Engineer: Which surface does the nanobody cover on this target, a response regulator transcription factor from Alteromonadaceae?

Analyst: It covers a largely hydrophobic helix face and the neighboring loops, with charged residues around the edge. All structures and binding changes here come from computational modelling, not measurement.

Engineer: Here are the sequences, numbered sequentially along each chain rather than by an antibody scheme.

Target: MRILLVDDDPTIIEVFEMHIQHYYKDCFICSATNGIEALEMCRDNTFDLVLTDGKMPKMDGVELSKELKEINYSGVIILLTGYHEMNDGSNLEEFGIAKVLLKPVKLEDVRACIDLVRDKLSSNRQN

Starting nanobody: EVQLVESGGGVVQPGGSLRLSCVASRIILADYWIAWYRQTPGNQRDWLATILEDGSIYYADSVKGRFTVSRDNAKNTVYLQMNSLRPEDTALYYCRDLWFDYWGQGTLVTVSS

Co-folded model of the target and the binder:
């Protein structure tokens, strides 16, 4: 399973990497510090899960999600935000966002997202 | 308004120990990711350790085995226990909430022979 972490804070990235690697030994994890870098990586690589912060310099997480949806990107996009929802909650599907996790984020919710994507990948391979 | 306040800094000889405290107002620290950083002259800010909401703790390699993080939920306080201190540990020490970027003002640790 291939995961892209998108956050402009290197400490958040490092802590997520350590935590995810502790629970998921076979995950391949890349990171990007903004939406432009993340979009370029997604064009060159297939990530099964994109976990992105909402606020970032250059291109934010919502803009990144819209760009990925426009190219029909196959990866599941999860947004981390400090607010309950976007200004218009109906826009999540139009933005290509599968789920929003509210800050302060609970690790059990992150693992639940990873487990769902992993189970989807395992089901596809067995067929 | 959310405030983080560090305390427990001071002057100590090499090999000594100090315990730093991070106290918060208006948030419950146990729900947050709380990190310790230090900053030396020249504006390098080094991550030291983080305690997560589930009680997991991660350390930078540079301090692993010498520094220990703990949390007292009843006092809404996160601690940094620093042992076997060296002159290179001299810095301004900060606690920080990683989700909303609340910072304390810092507490100065000086390790001098």
């Amino acid at each position: 399973m291939r995961i892209l972490l998108v956050d402009d804070d290197p400490t958040i990235i490092e802590v997520f990497e350590m935590h995810i690697q502790h629970y998921y030994k076979d995950c391949f994890i890349c990171s990007a510090t903004n939406g432009i870098e993340a979009l370029e990586m997604c064009r060159d690589n297939t990530f099964d899960l994109v976990l992105t912060d909402g606020k970032m310099p250059k291109m934010d997480g919502v803009e990144l999600s819209k760009e990925l949806k426009e190219i029909n990107y196959s990866g599941v996009i999860i947004l981390l935000t400090g607010y309950h929802e976007m200004n218009d909650g109906s826009n999540l599907e139009e933005f290509g966002i599968a789920k929003v996790l509210l800050k302060p984020v609970k690790l059990e919710d992150v693992r639940a997202c990873i487990d769902l994507v992993r189970d989807k990948l395992s089901s596809n391979r067995q067929n | 308004e959310v405030q983080l306040v560090e305390s427990g800094g001071g002057v100590v000889q090499p090999g000594g120990s100090l315990r730093l405290s991070c106290v918060a107002s208006r948030i419950i620290l146990a729900d947050y990711w709380i990190a310790w950083y230090r900053q030396t002259p020249g504006n390098q800010r080094d991550w030291l350790a983080t305690i997560l909401e589930d009680g997991s703790i991660y350390y930078a390699d540079s301090v692993k085995g010498r520094f220990t993080v703990s949390r007292d939920n009843a006092k809404n306080t996160v601690y940094l226990q620093m042992n076997s201190l060296r002159p290179e540990d001299t810095a301004l020490y900060y606690c920080r909430d990683l989700w909303f970027d609340y910072w304390g003002q810092g507490t100065l640790v000086t390790v001098s022979s």

Each variant is compared with the parent sequence, the best design so far. What does W33F+R96K do?

Analyst: It is predicted to be severely damaging, leaving no reliable pose. In the parent, CDR1's W33 lies against target V15, F16 and L107, while CDR3's R96 forms a salt bridge with target D9. A smaller ring covers less surface and lysine has less reach, but either could be responsible.

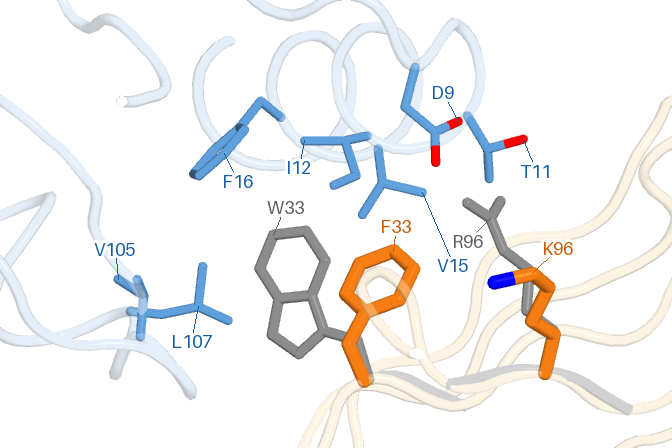
W33F+R96K is overlaid on the parent pose near target D9, V15, F16 and L107, with old side chains gray, new ones orange and target residues blue. These views use one predicted model apiece and draw its polar contacts as dashes; the text goes by what most predictions agree on, which may be fewer bonds.

Engineer: And W99G, in CDR3?

Analyst: Predicted affinity is far lower, with no dependable pose. The tryptophan nestles among target I12, F16, L80, K103, P104 and V105. Glycine presumably leaves that mostly hydrophobic pocket empty.

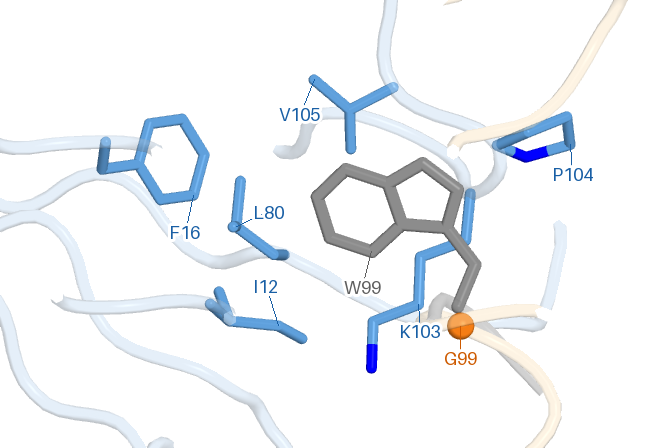
W99G is overlaid on the parent pose beside target I12, F16, L80 and K103 to V105.

Engineer: How about Y58R+F100V?

Analyst: A large predicted loss, and the pose becomes uncertain. CDR2's Y58 rests on target V15, M18 and H19 and hydrogen-bonds to that histidine, while CDR3's F100 leans on target K103. Both aromatic rings go at once, so their effects cannot be separated.

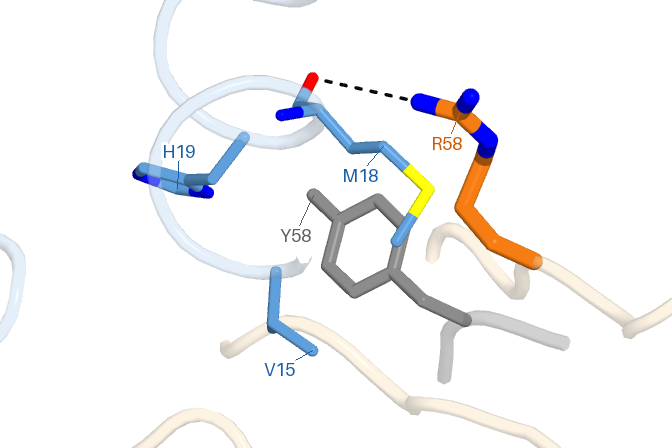
Y58R is shown with target V15, M18 and H19.

Engineer: What happens with Y32M+W99Y?

Analyst: The pair is predicted to destabilize the complex greatly, and no convincing pose emerges. Methionine replaces a CDR1 ring that sits on target P104. Tyrosine at 99 may underfill the pocket and bring a hydroxyl into greasy surroundings, though neither replacement is isolated.

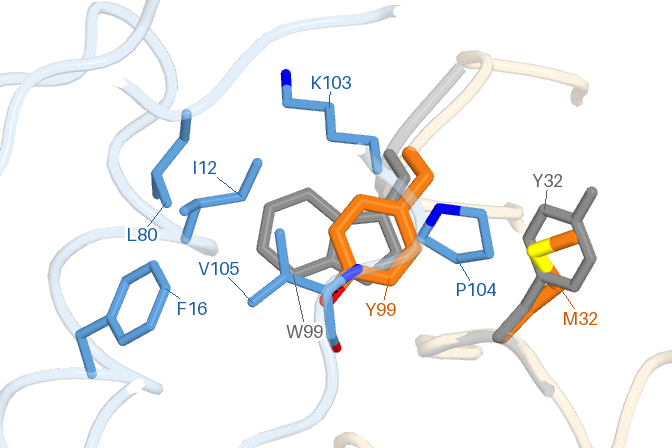
Y32M+W99Y is shown near target I12, F16, L80 and P104.

Engineer: And W99M alone?

Analyst: It is computed to be highly unfavorable, again without a trustworthy pose. Methionine is hydrophobic but flexible and narrow, suggesting that the pocket needs tryptophan's broad, rigid shape too.

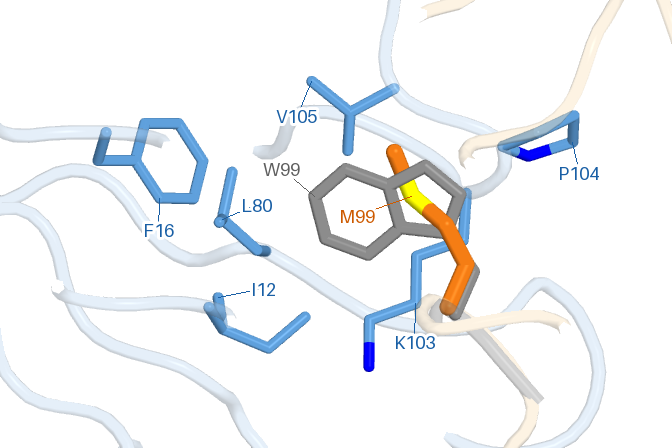
W99M is shown with target I12, F16, L80 and K103 to V105.

Engineer: What about E53P, in CDR2?

Analyst: Predicted affinity is lower. Glutamate lies along target K106 and L107 and hydrogen-bonds to the L107 backbone, whereas proline keeps no lasting contact. Binder W33 gains a hydrogen bond to the target's V105 backbone, apparently too little to compensate.

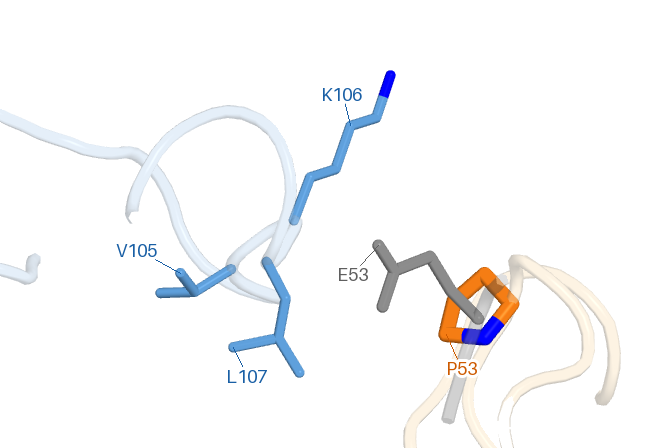
E53P is shown beside target V105, K106 and L107.

Engineer: Next door, L52F?

Analyst: That is predicted to be damaging. Phenylalanine touches target V15 and L107 just as leucine does, and binder W33 and W47 even add contacts. The contacts don't explain the loss; the ring may be too bulky.

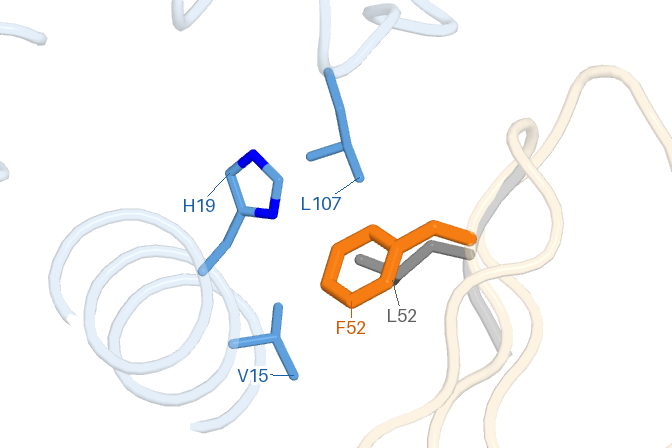
L52F is shown with target V15, H19 and L107.

Engineer: How does Y58F fare?

Analyst: It is predicted to destabilize the complex strongly. Without the hydroxyl, the hydrogen bond to target H19 disappears and the ring keeps only target M18. Binder T50 also leaves target V15, although W33 reaches target I12. The hydroxyl probably holds the ring in place.

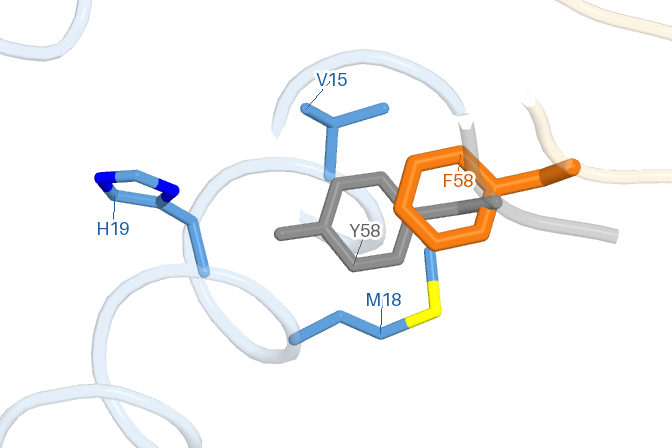
Y58F is shown with target V15, M18 and H19.

Engineer: And D31S, in CDR1?

Analyst: It is computed to be unfavorable. Aspartate and serine both only graze target P104, so the contacts offer no explanation.

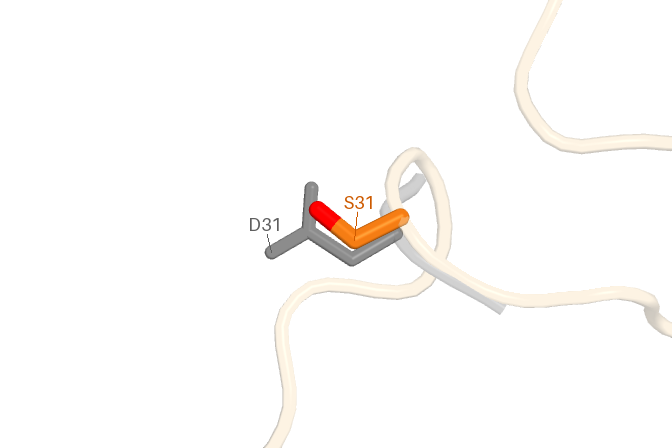
D31S is shown with no target residue close enough to draw.

Engineer: What of T50V+D54A, both in CDR2?

Analyst: The pair is predicted to be tolerated, with essentially no change, and the parent sequence stays. Valine only brushes target V15, where threonine sits more snugly. Alanine gives up aspartate's faint contacts with target H19, L107 and R111.

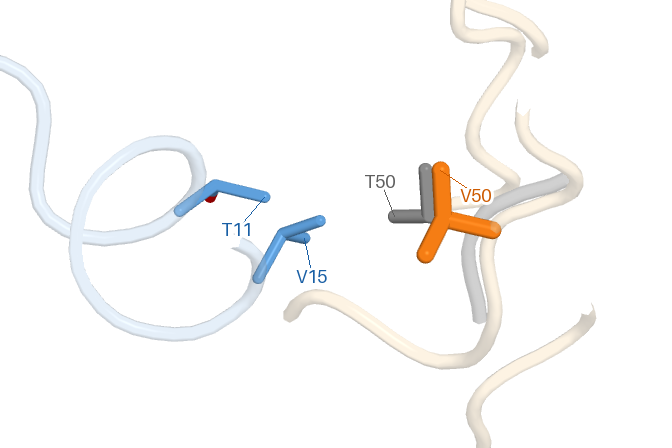
T50V is shown with target T11 and V15.

Engineer: And L52V?

Analyst: Predicted affinity is higher, so this becomes the parent sequence. Valine keeps target L107 but releases V15, while binder W33 picks up target I12. Given the phenylalanine result, a compact side chain here may let its neighbors settle better.

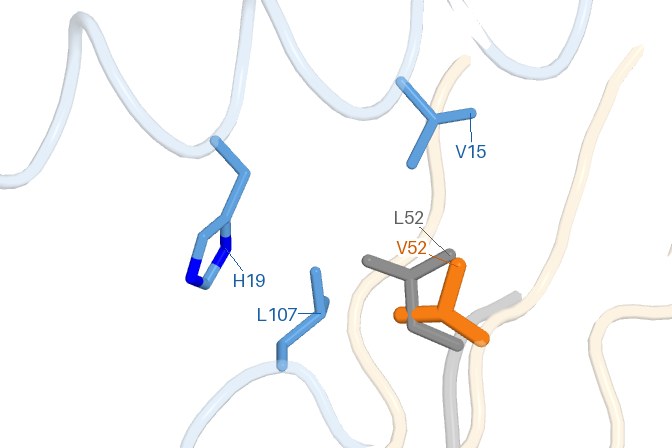
L52V is shown with target V15, H19 and L107.

Engineer: What does L98G do, in CDR3?

Analyst: It brings a large predicted loss and no reliable pose. Leucine covers target T11 and I12 on the helix. Glycine removes that cover and may also loosen the loop carrying W99.

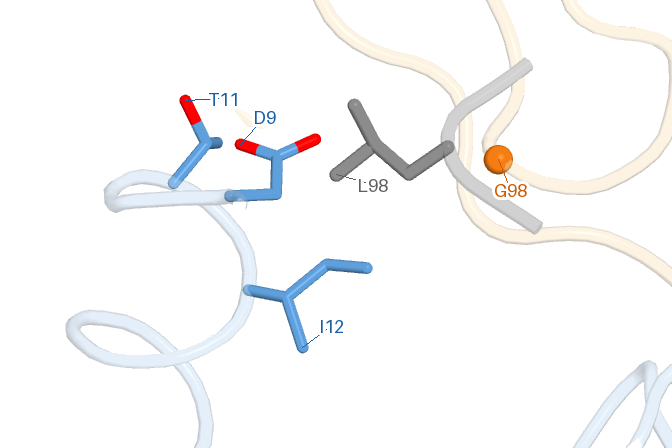
L98G is overlaid on the parent pose near target D9, T11 and I12.

Engineer: How about T50V+F100Y?

Analyst: This is predicted to be advantageous, and both replacements enter the parent sequence. Valine keeps threonine's contact with target V15. Tyrosine retains phenylalanine's packing against target G82 and K103 and adds hydrogen bonds to the target backbone at Y83 and K103. Those bonds could explain the gain, but neither replacement appears alone.

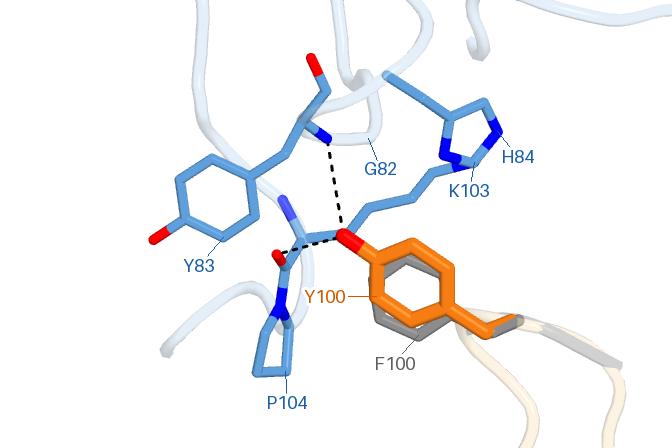
F100Y is shown with target G82, Y83, H84, K103 and P104.

Engineer: And E53D+W99F?

Analyst: Together they are computed to be unfavorable. Aspartate preserves glutamate's contact with target K106 and its bond to the L107 backbone. Phenylalanine keeps target K103, P104 and V105 but no longer reaches I12, F16 or L80, making an underfilled pocket the likelier cause.

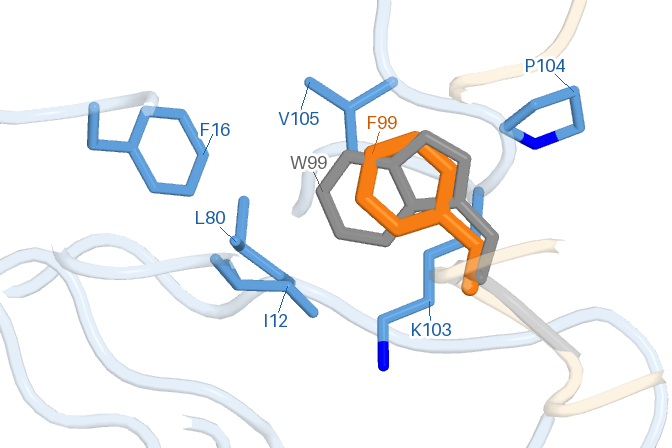
W99F is shown with target I12, F16, L80 and K103 to V105.

Engineer: What about Y32N+E53I?

Analyst: A predicted gain, and the pair joins the parent sequence. Asparagine withdraws almost entirely from target P104, while isoleucine lies against P104 and K106, giving up the bond to target L107. Binder W33 now touches target V105 and hydrogen-bonds to its backbone, and Y58 reaches target L107. Binder Y100 loses its packing on target G82 and K103 and its bond to Y83. The loop may fit better overall, but the credit belongs to the pair.

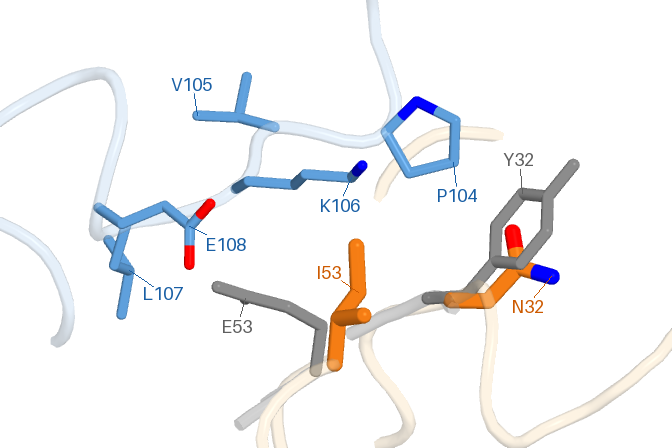
Y32N+E53I is shown beside target P104 through E108.

Engineer: And Y100Q?

Analyst: It is predicted to be tolerated, with about the same affinity, so tyrosine stays. Glutamine makes no persistent contact, dropping the packing on target P104 and the bond to the K103 backbone. Those interactions seem dispensable in this parent.

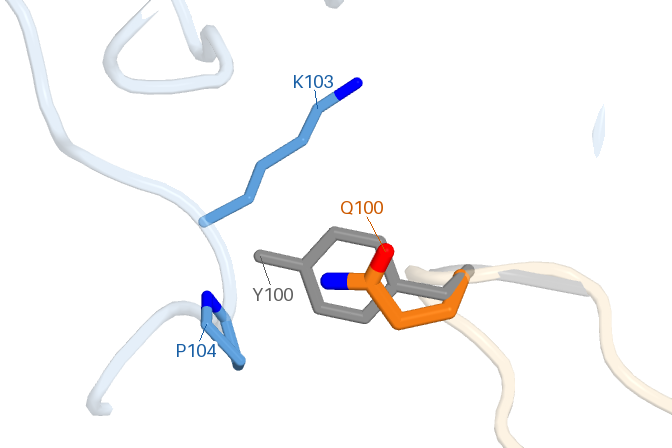
Y100Q is shown with target K103 and P104.

Engineer: How does Y58D+Y59F fare, in CDR2?

Analyst: Predicted affinity is much lower. Aspartate keeps only target M18, losing V15, H19, L107 and the hydrogen bond. Binder position 59 just skims M18 with either ring, so the short, charged residue at 58 is the likelier problem.

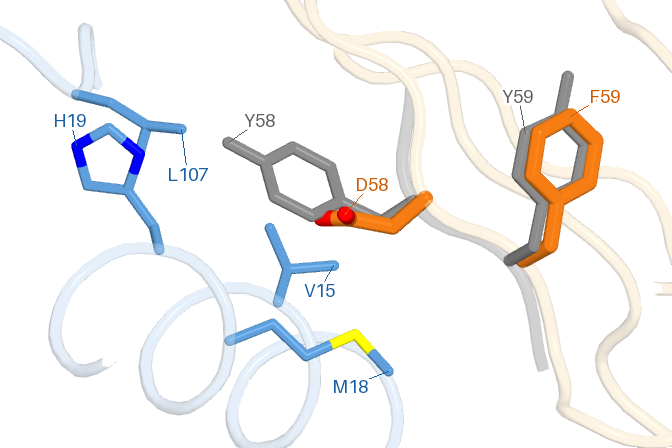
Y58D+Y59F is shown with target V15, M18, H19 and L107.

Engineer: And Y58F+L98R?

Analyst: That is predicted to be very damaging. F58 keeps tyrosine's packing this time, but lacks the bond to target H19. R98 trades target T11 for a salt bridge with D9, still touching I12. Binder W33 gains target I12, but Y37, V50 and W99 lose packing on target T11, V15 and F16, respectively. Y58F alone is already a large predicted loss, so arginine's share is unclear.

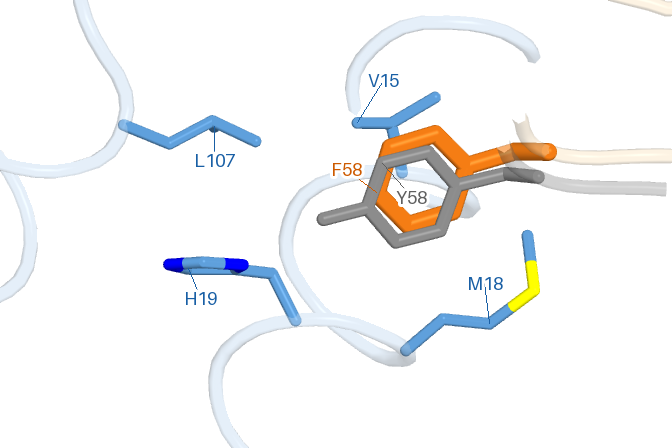
Y58F is shown with target V15, M18, H19 and L107.

Engineer: What about Y58R+Y59F?

Analyst: It is computed to be strongly unfavorable. Arginine holds only target M18 and makes no bond to H19, while position 59 stays marginal. Binder N32 gains target P104, but W33 loses its packing on target V105. A long, flexible side chain seems a poor stand-in for tyrosine's ring and hydroxyl.

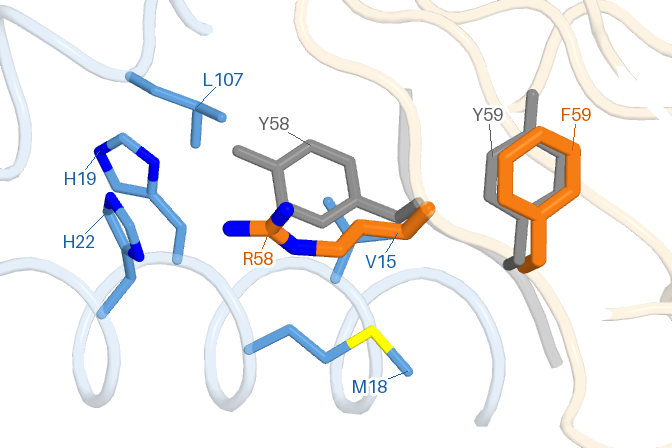
Y58R+Y59F is shown with target V15, M18, H19, H22 and L107.

Engineer: Which design comes out best overall?

Analyst: The one carrying Y32N+T50V+L52V+E53I+F100Y. Its predicted affinity is far higher than the starting nanobody's, and its interface is modelled with confidence.

Final nanobody: EVQLVESGGGVVQPGGSLRLSCVASRIILADNWIAWYRQTPGNQRDWLAVIVIDGSIYYADSVKGRFTVSRDNAKNTVYLQMNSLRPEDTALYYCRDLWYDYWGQGTLVTVSS

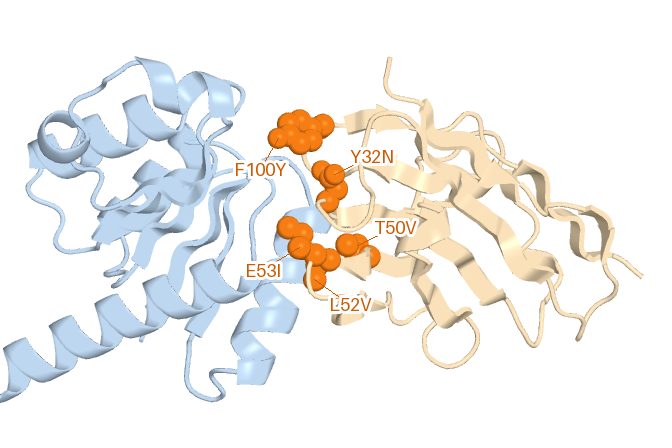
The final complex shows the target in pale blue, the binder in pale orange and the changed side chains as orange spheres.

Engineer: So what does this target want from a binder?

Analyst: The predictions favor tryptophan at binder position 99, filling the pocket by target I12, F16 and L80, and tyrosine at 58, bonding to target H19. Binder L98 covers target T11 and I12, with framework Y37 and W47 also on that helix. W33 on the hydrophobic patch and R96 opposite target D9 are worth keeping, though they are only changed together.

Along the edge, the predictions favor compact valine at binder position 52, and isoleucine at 53 paired with asparagine at 32. Valine at 50 and tyrosine at 100 are favored as a pair, although glutamine can serve at 100 in the final design. They argue against shrinking 98 or 99, removing the hydroxyl or introducing a charge at 58, and placing a bulky ring at 52, proline at 53 or serine at 31.